# Side-chain replacements in a minibinder against a bacterial iron-containing redox enzyme family protein

The target is a bacterial protein of the iron-containing redox enzyme family, possibly a single domain of it. Its binding site is mostly helical, with a hydrophobic patch, several charged side chains and a polar loop.

Target sequence: MIDSSGINENVFYKTFQQEKLPLNTVKDIFQQYYYYIRTFPQILSGLAPRVDDELIRLKICRTVVSELGDGKGEPHYIMFEKSLEGIGVKLDDYQKAHYIPEAENLVNGLRRLFLSESPNYAIGAHYVIEEFGFPMIANLYEGFRLYDGWKHEDFNYFYLHILIECNHVDWIQDALFAAATDETACEEIISGAEQVLAILNDFWHGLNQLALKMAA

Starting minibinder, 72 residues: RLTIIELFEAYKKSDLYAEMVEELREKFPDEFPDDDDDSRDLRIDYFGEDIYEVLLEYFFEFLDELDELEEE

Computed backbone of the complex, before any changes:
């Protein structure tokens, strides 16, 4: 099992929950996070044709459809925009904003792992994203709730992700075991998981530096 | 004051959660099959706006009930 002890207790979660950051700082920070959540469905979509197993492909496609609102609901990135607007922050168009190196490294690392390397790297990376997604959502929510002006409906992004995350890890664990057909496949899965964990840890550190620069 | 994780765990033990699960199984039987063992565990393999509305309606009612209890 991959050592994850630092990512669920990272310094940014602590900083964001302990003090009410200026709204301009919140905008700078969550513009970076918005880049990640805005690009991930695009990246995950590109993985679907690259896997051999049809059940894994089906689950990938279902995840993409869910993230984009399934034609009847809101895309999850829109729900996130509404959460920021609920506390008085308007995010810029993700294609026109400027990103810190850690955010660029996250998105480019995901593109490489999901679209250029063996699909086993992406399966390992996706496991980490799903495994730590629920704690991430919960920790971010605790920071957002410090602010004023929002209604519960503004925070549907967080509530939905908490309410629906109960079995995501189970299916990706099954996909890991199905993909781990030999020693090379296992090494690739583990490598993908370790690489994305490192990239995510750097990302949260980068966001914390933005928080500390403005809080000082 | 409860964290959102603590609230969610309390919610899963509430009568409102059980009512939500029953409504989901009635309205969306293909997505939420009944397993006959009174399990309160919810498995969600598919997400749509109509499922989303049920999930949030019951959860917001739970939050409202907690606010009323704290006022008394």
């Amino acid at each position: 099992m991959i050592d994850s002890s630092g990512i669920n207790e990272n310094v940014f979660y602590k900083t964001f929950q302990q003090e009410k950051l200026p709204l301009n700082t919140v905008k700078d920070i969550f513009q970076q996070y918005y880049y990640y959540i805005r690009t991930f469905p695009q990246i995950l979509s590109g993985l679907a044709p690259r896997v051999d197993d049809e059940l894994i492909r089906l689950k990938i496609c279902r995840t993409v459809v869910s993230e984009l609102g399934d034609g009847k609901g809101e895309p999850h990135y829109i729900m996130f925009e509404k959460s920021l607007e609920g506390i008085g922050v308007k995010l810029d168009d993700y294609q026109k904003a400027h990103y810190i190196p850690e955010a660029e490294n996250l998105v480019n690392g995901l593109r490489r792992l999901f679209l250029s390397e063996s699909p086993n790297y992406a399966i390992g990376a996706h496991y980490v994203i799903e495994e730590f997604g629920f704690p991430m959502i919960a920790n971010l929510y605790e920071g957002f709730r410090l602010y004023d002006g929002w209604k519960h409906e503004d925070f549907n992004y967080f509530y939905l992700h908490i309410l629906i995350e109960c079995n995501h890890v189970d299916w990706i664990q099954d996909a890991l075991f199905a993909a781990a057909t030999d020693e090379t496949a296992c090494e690739e899965i583990i490598s993908g998981a370790e690489q994305v964990l490192a990239i995510l840890n750097d990302f949260w550190h980068g966001l914390n530096q933005l928080a500390l620069k403005m809080a000082a | 004051r409860l964290t959102i994780i603590e609230l969610f765990e309390a919610y899963k033990k509430s009568d409102l959660y059980a009512e939500m699960v029953e409504e989901l199984r009635e309205k969306f039987p293909d997505e939420f099959p009944d397993d006959d063992d009174d399990s309160r565990d919810l498995r969600i393999d598919y997400f749509g706006e109509d499922i989303y509305e049920v999930l949030l309606e019951y959860f917001f009612e739970f939050l409202d009930e907690l606010d009323e209890l704290e006022e008394e």

The binder's N-terminus and first helix meet the target around Phe134, Ala138 and Glu142. Its third helix runs from the target loop containing Asp70 and Lys72, past Leu163 and Tyr159, to His152. Every structure here is predicted, and every binding outcome is computed from those structures rather than measured. Each trial alters the working design, meaning the best one so far.

## 1. p.Phe59Val

This replacement in the binder's third helix is predicted to be damaging. Phe59 rests against target Tyr159 and Leu163, whereas the valine variant cannot be placed reliably on the target. Valine is probably too small to cover this patch, although its contacts remain uncertain. Phe59 stays.

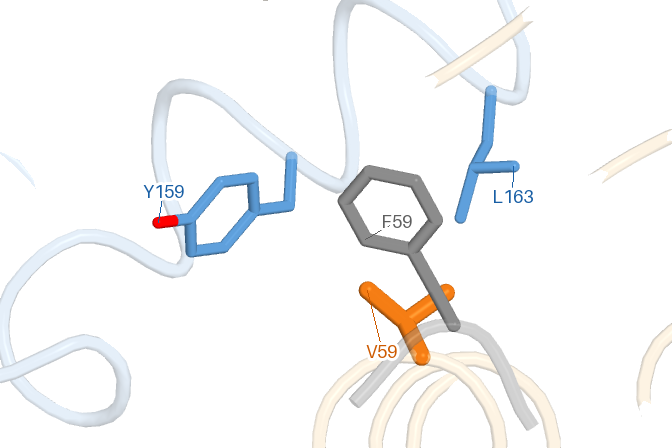
The p.Phe59Val replacement, with the old side chain in gray, the new one in orange, and target Tyr159 and Leu163 in blue. Throughout, dashed lines are the polar contacts of just the one model drawn; the text counts only contacts that most of the models share.

## 2. p.Glu49Tyr

With tyrosine at position 49, early in the third helix, the design is predicted to bind better. Glu49 touches target Lys72 and Gly73. Tyr49 keeps both contacts, lies against Asp70 and forms a backbone hydrogen bond with it. Binder Phe47 and Tyr52 also gain hydrogen bonds to target Ser66, and Tyr52 reaches Ile164. A neutral ring plausibly sits beside acidic Asp70 more easily than another carboxylate does. Tyr49 enters the working design.

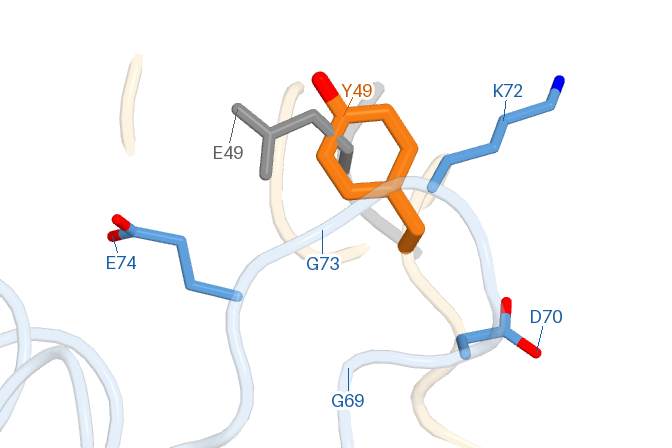
The p.Glu49Tyr replacement beside target Asp70, Lys72 and Gly73.

## 3. p.Phe60Ile

Isoleucine at position 60, further along the same helix, is computed to be favorable. Both side chains contact target His152, Glu153 and Tyr159, so the differences lie elsewhere. Binder Leu56 now reaches Tyr159, and binder Asp67 hydrogen-bonds to His152. Against this, binder Asp64 approaches the like charge of Glu153, binder Tyr46 and Phe47 lose hydrogen bonds, and Tyr49 loses its packing against target Asp70. The smaller residue may let the helix settle better around Tyr159. Ile60 is carried forward.

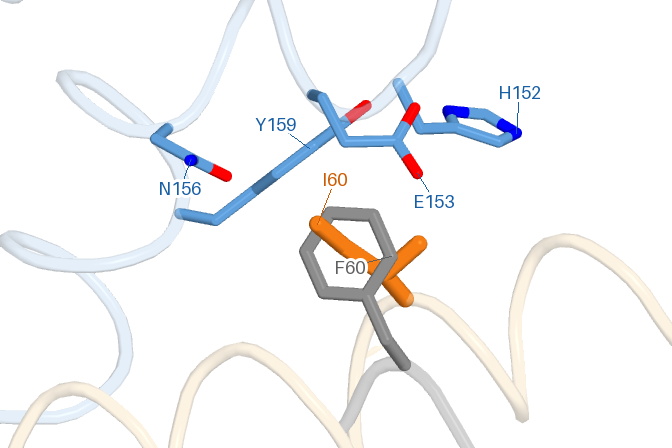
The p.Phe60Ile replacement with target His152, Glu153, Asn156 and Tyr159.

## 4. p.Leu63Ile

The model makes this third-helix variant less likely to bind. Isoleucine meets target His152 and Tyr159 just as leucine does, and binder Asp64 no longer sits close to target Glu153. These contacts do not explain the result, although branching next to the backbone generally suits a helix less well. Leu63 is retained.

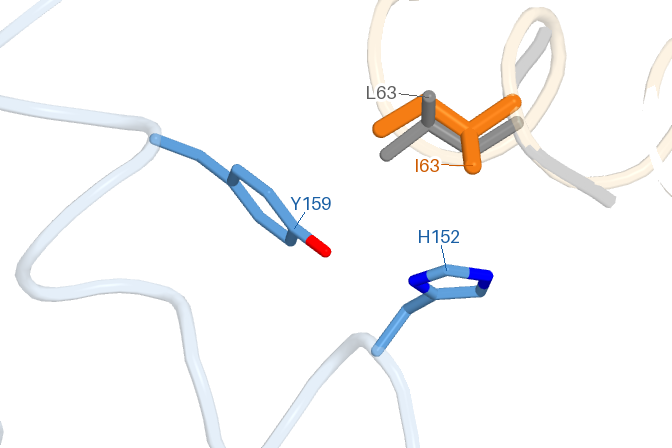
Target His152 and Tyr159 next to p.Leu63Ile.

## 5. p.Leu55Ile

The same exchange at position 55 of the third helix is predicted to weaken binding. Leu55 only grazes target Leu163 and Ile164, while Ile55 makes fuller contact with Leu163. Other gains include a salt bridge from binder Asp45 to target Arg62. However, binder Tyr11 loses target Leu163, and binder Phe47 loses target Ile164 and Asn167. The lost aromatic packing may outweigh the additions, and Leu55 remains.

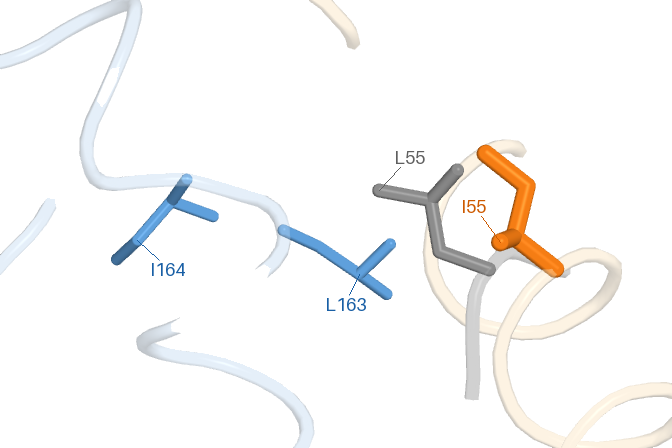
The p.Leu55Ile replacement near target Leu163 and Ile164.

## 6. p.Arg1Leu

Leucine at the binder's N-terminus is computed to be unfavorable. Arg1 lies against target Arg145, bringing positive charges together. Leucine preserves the contact and removes the apparent repulsion, so the contacts leave this outcome unexplained. The working design keeps Arg1.

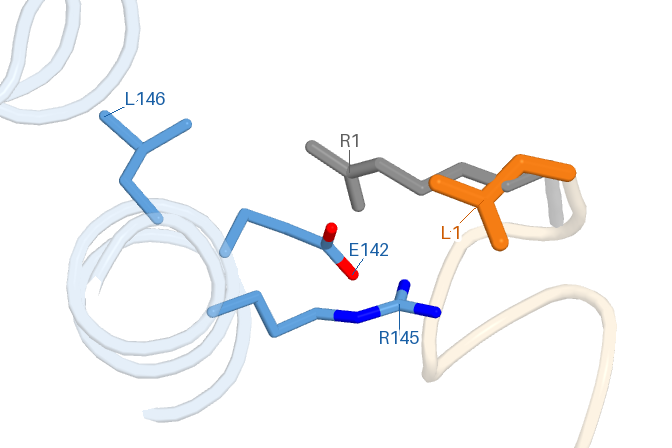
The p.Arg1Leu replacement with target Glu142, Arg145 and Leu146.

## 7. p.Tyr52Gln

This third-helix replacement is predicted to be advantageous. Tyr52 hydrogen-bonds to target Ser66 and touches Leu160 and Ile164, of which glutamine retains only Leu160. Binder Tyr11 also loses target Leu163. In exchange, binder Tyr46 and Tyr49 both settle against target Asp70, and Tyr46 recovers its hydrogen bond there. Removing the bulky ring may give these tyrosines a better approach to the target loop. Gln52 joins Tyr49 and Ile60 in the working design.

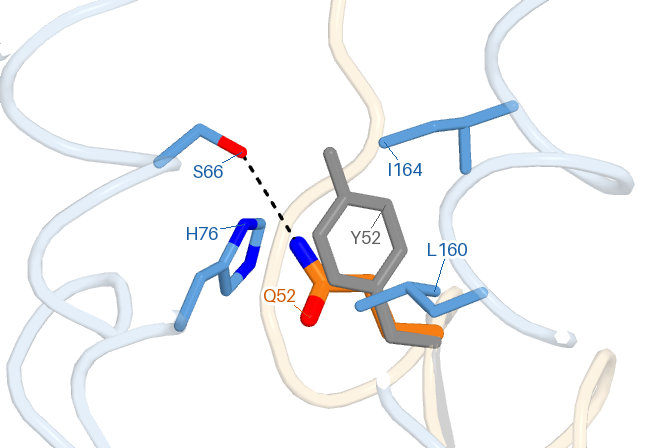
The p.Tyr52Gln replacement among target Ser66, His76, Leu160 and Ile164.

## 8. p.Leu63Asn

With asparagine at position 63, the design is predicted to bind far worse. Leucine spans target His152 and Tyr159, but asparagine reaches only His152. Binder Tyr46 and Leu55 lose packing against target Asp70 and Leu163, respectively, although binder Tyr11 regains Leu163. A polar amide is probably a poor substitute beside the Tyr159 ring, consistent with the smaller penalty for nonpolar isoleucine. The replacement is dropped.

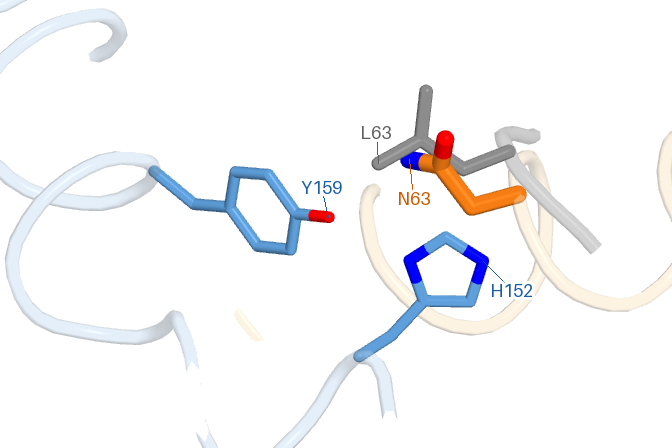
The p.Leu63Asn replacement beside target His152 and Tyr159.

## 9. p.Leu56Ile

Isoleucine at position 56 of the third helix is predicted to be severely damaging. Leu56 sits among target Asn156, Tyr159 and Leu160. Its isomer loses Tyr159, and a salt bridge gained between binder Asp45 and target Lys59 does not compensate. Since the two residues match in size and are both hydrophobic, shape is the likely cause. Leu56 stays.

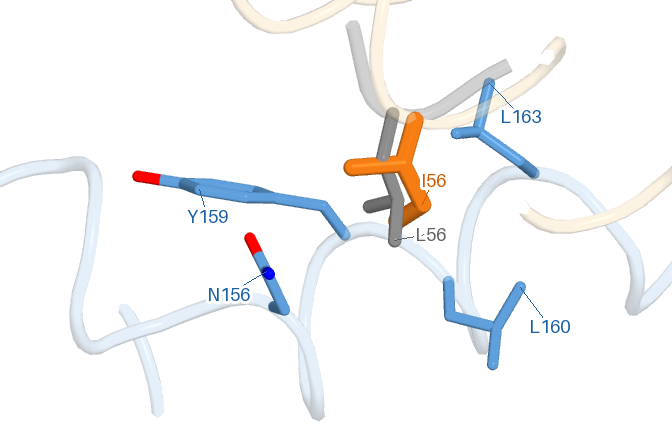
Target Asn156, Tyr159, Leu160 and Leu163 around p.Leu56Ile.

## 10. p.Phe59Leu

Leucine at position 59 makes the design much less likely to bind, by the model. It touches target Tyr159 and Leu163 as phenylalanine does, so no lost partner accounts for the drop. Together with the valine trial, this suggests that the patch needs the broad face of an aromatic ring. Phe59 is kept.

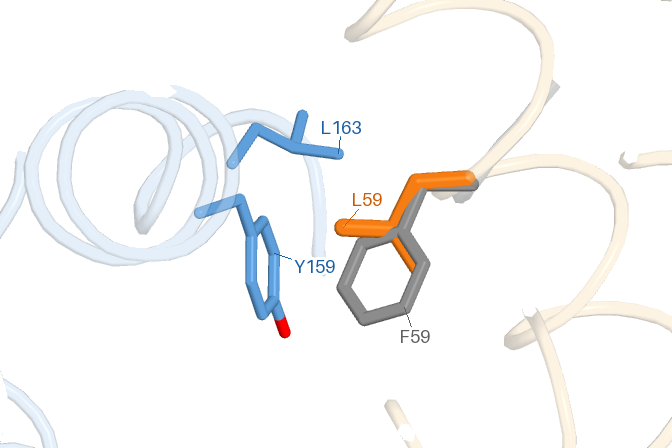
The p.Phe59Leu replacement with target Tyr159 and Leu163.

## 11. p.Leu63Tyr

Tyrosine at position 63 is computed to be unfavorable. It preserves leucine's contacts with target His152 and Tyr159 and adds a hydrogen bond to Tyr141. Binder Tyr11 regains target Leu163, but binder Ile60 loses target Glu153. The larger ring may disturb the local fit by more than the hydrogen bond repays. Leu63 again remains.

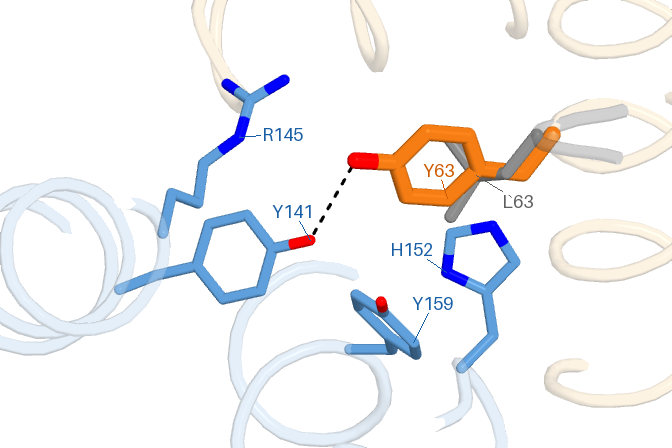
The p.Leu63Tyr replacement among target Tyr141, Arg145, His152 and Tyr159.

## 12. p.Ile5Val

This first-helix replacement is predicted to be tolerated, with essentially no change in binding. Ile5 touches target Phe134 and Ala138, whereas the shorter valine reaches only Phe134. The Ala138 contact appears dispensable here, perhaps because binder Ile4 also covers that residue. With no clear gain, the working design keeps Ile5.

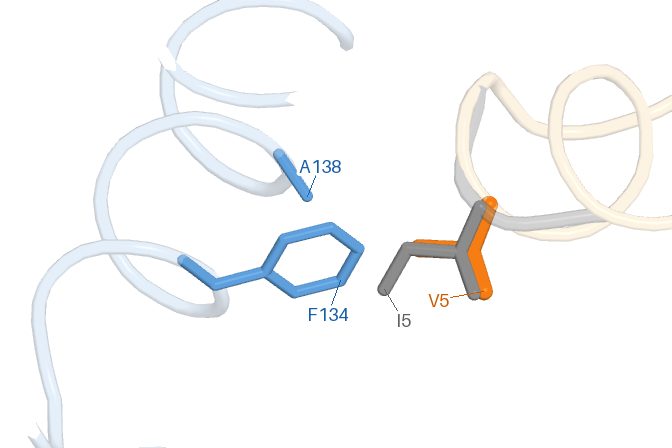
Target Phe134 and Ala138 beside p.Ile5Val.

## 13. p.Leu56Thr

Threonine at position 56 is predicted to weaken binding greatly. Like isoleucine, it retains target Asn156 and Leu160 but loses Tyr159. Both residues branch at the beta carbon, while leucine branches further out, which may be what lets it meet the tyrosine ring. Leu56 is retained.

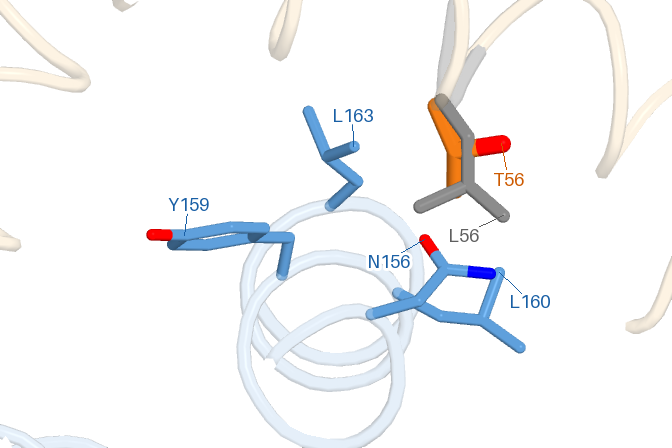
The p.Leu56Thr replacement with target Asn156, Tyr159, Leu160 and Leu163.

## 14. p.Ile60Arg

The design carrying arginine at position 60 is predicted to bind worse. Arginine keeps target Glu153 and Tyr159 and adds a hydrogen bond to Asn156, but gives up His152. Binder Phe8 and Tyr11 gain hydrophobic contacts, and binder Asp64 is no longer near target Glu153. Despite these apparent benefits, a compact nonpolar residue seems to fit better than either arginine or the original phenylalanine. Ile60 stays.

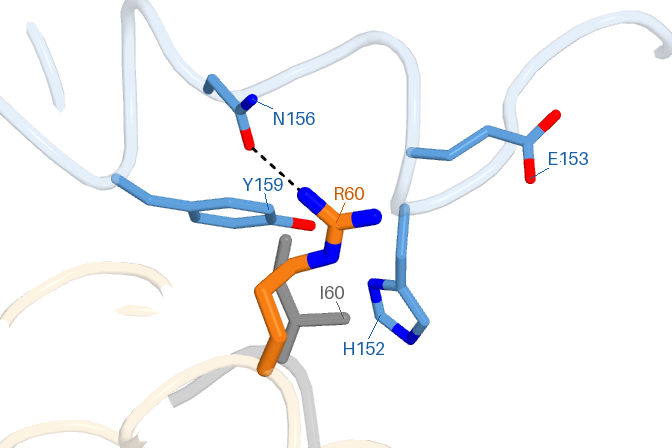
Target His152, Glu153, Asn156 and Tyr159 around p.Ile60Arg.

## 15. p.Thr3His

Histidine at position 3, just before the first helix, is predicted to be damaging. Either residue touches target Glu142, but with histidine the neighboring binder Ile4 loses target Tyr159. Threonine often caps the start of a helix and may help position Ile4 in that way. Thr3 is kept.

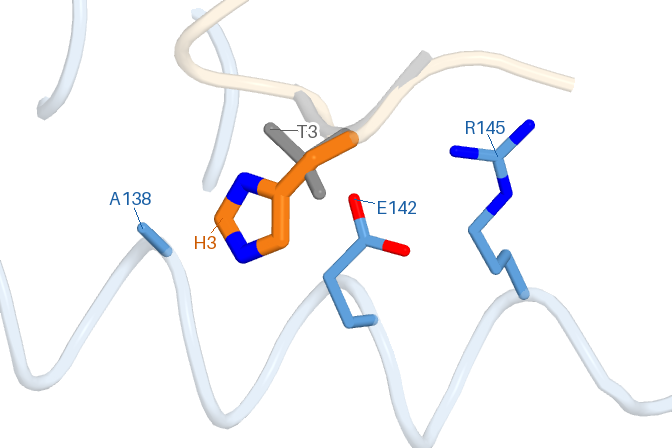
The p.Thr3His replacement near target Ala138, Glu142 and Arg145.

## 16. p.Leu2Gln

This replacement in the binder's N-terminal loop is computed to be strongly unfavorable. The backbone hydrogen bond to target Arg145 survives, and the changes appear in the third helix instead. Binder Ile60 loses target His152 and Glu153, and binder Asp64 moves away from Glu153. Leu2 may help hold the binder's own segments in place, although the interface contacts cannot establish this. Leu2 remains.

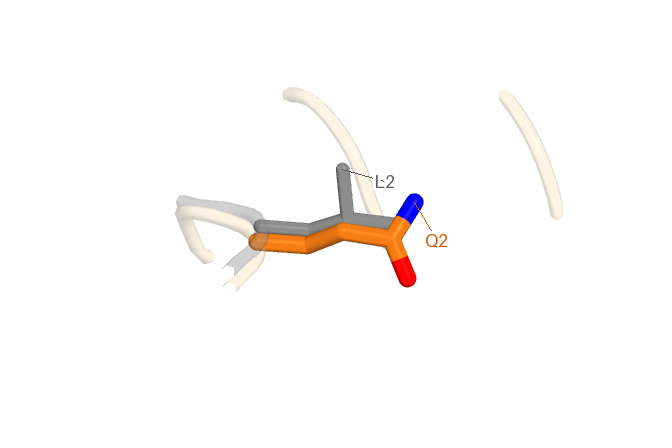
The p.Leu2Gln replacement, with no target residue near enough to be drawn.

## The resulting design

The best design overall combines p.Glu49Tyr, p.Phe60Ile and p.Tyr52Gln. It is predicted to bind far better than the starting minibinder, and its interface is modelled with confidence.

Final sequence: RLTIIELFEAYKKSDLYAEMVEELREKFPDEFPDDDDDSRDLRIDYFGYDIQEVLLEYFIEFLDELDELEEE

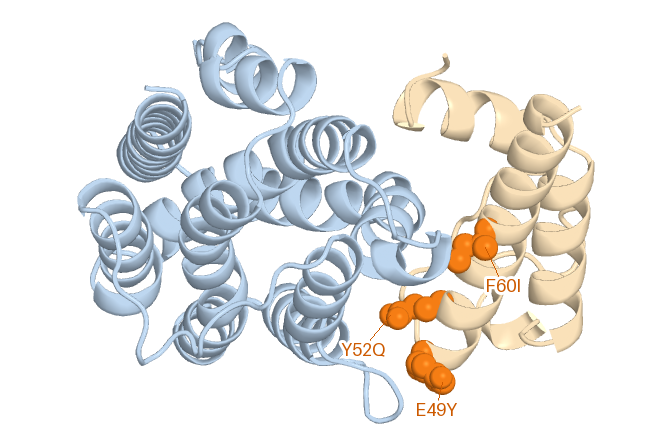
The final complex, with the target in pale blue, the binder in pale orange, and binder Tyr49, Gln52 and Ile60 as orange spheres.

## What the predictions favor against this target

The predictions favor a closely fitted hydrophobic face on the binder's third helix, centered on target Tyr159. Among the residues tried, this means leucine at 56 and 63, aromatic phenylalanine at 59 and compact isoleucine at 60. Leucine is also preferred at 55, beside target Leu163.

At the target's Asp70 loop, they favor tyrosine over glutamate at binder position 49, and glutamine over tyrosine at 52, a combination in which binder Tyr46 and Tyr49 both lie against Asp70. At the binder's N-terminus, they favor keeping Arg1, Thr3 and especially hydrophobic Leu2, while position 5 accepts isoleucine or valine.

The replacements to avoid, by the model, are beta-branched residues at 55, 56 and 63, smaller aliphatic residues at 59, polar amides at 2 and 63, and bulkier residues at 60 and 63. An added hydrogen bond or salt bridge, or the removal of a like-charge pair, does not by itself ensure better predicted binding.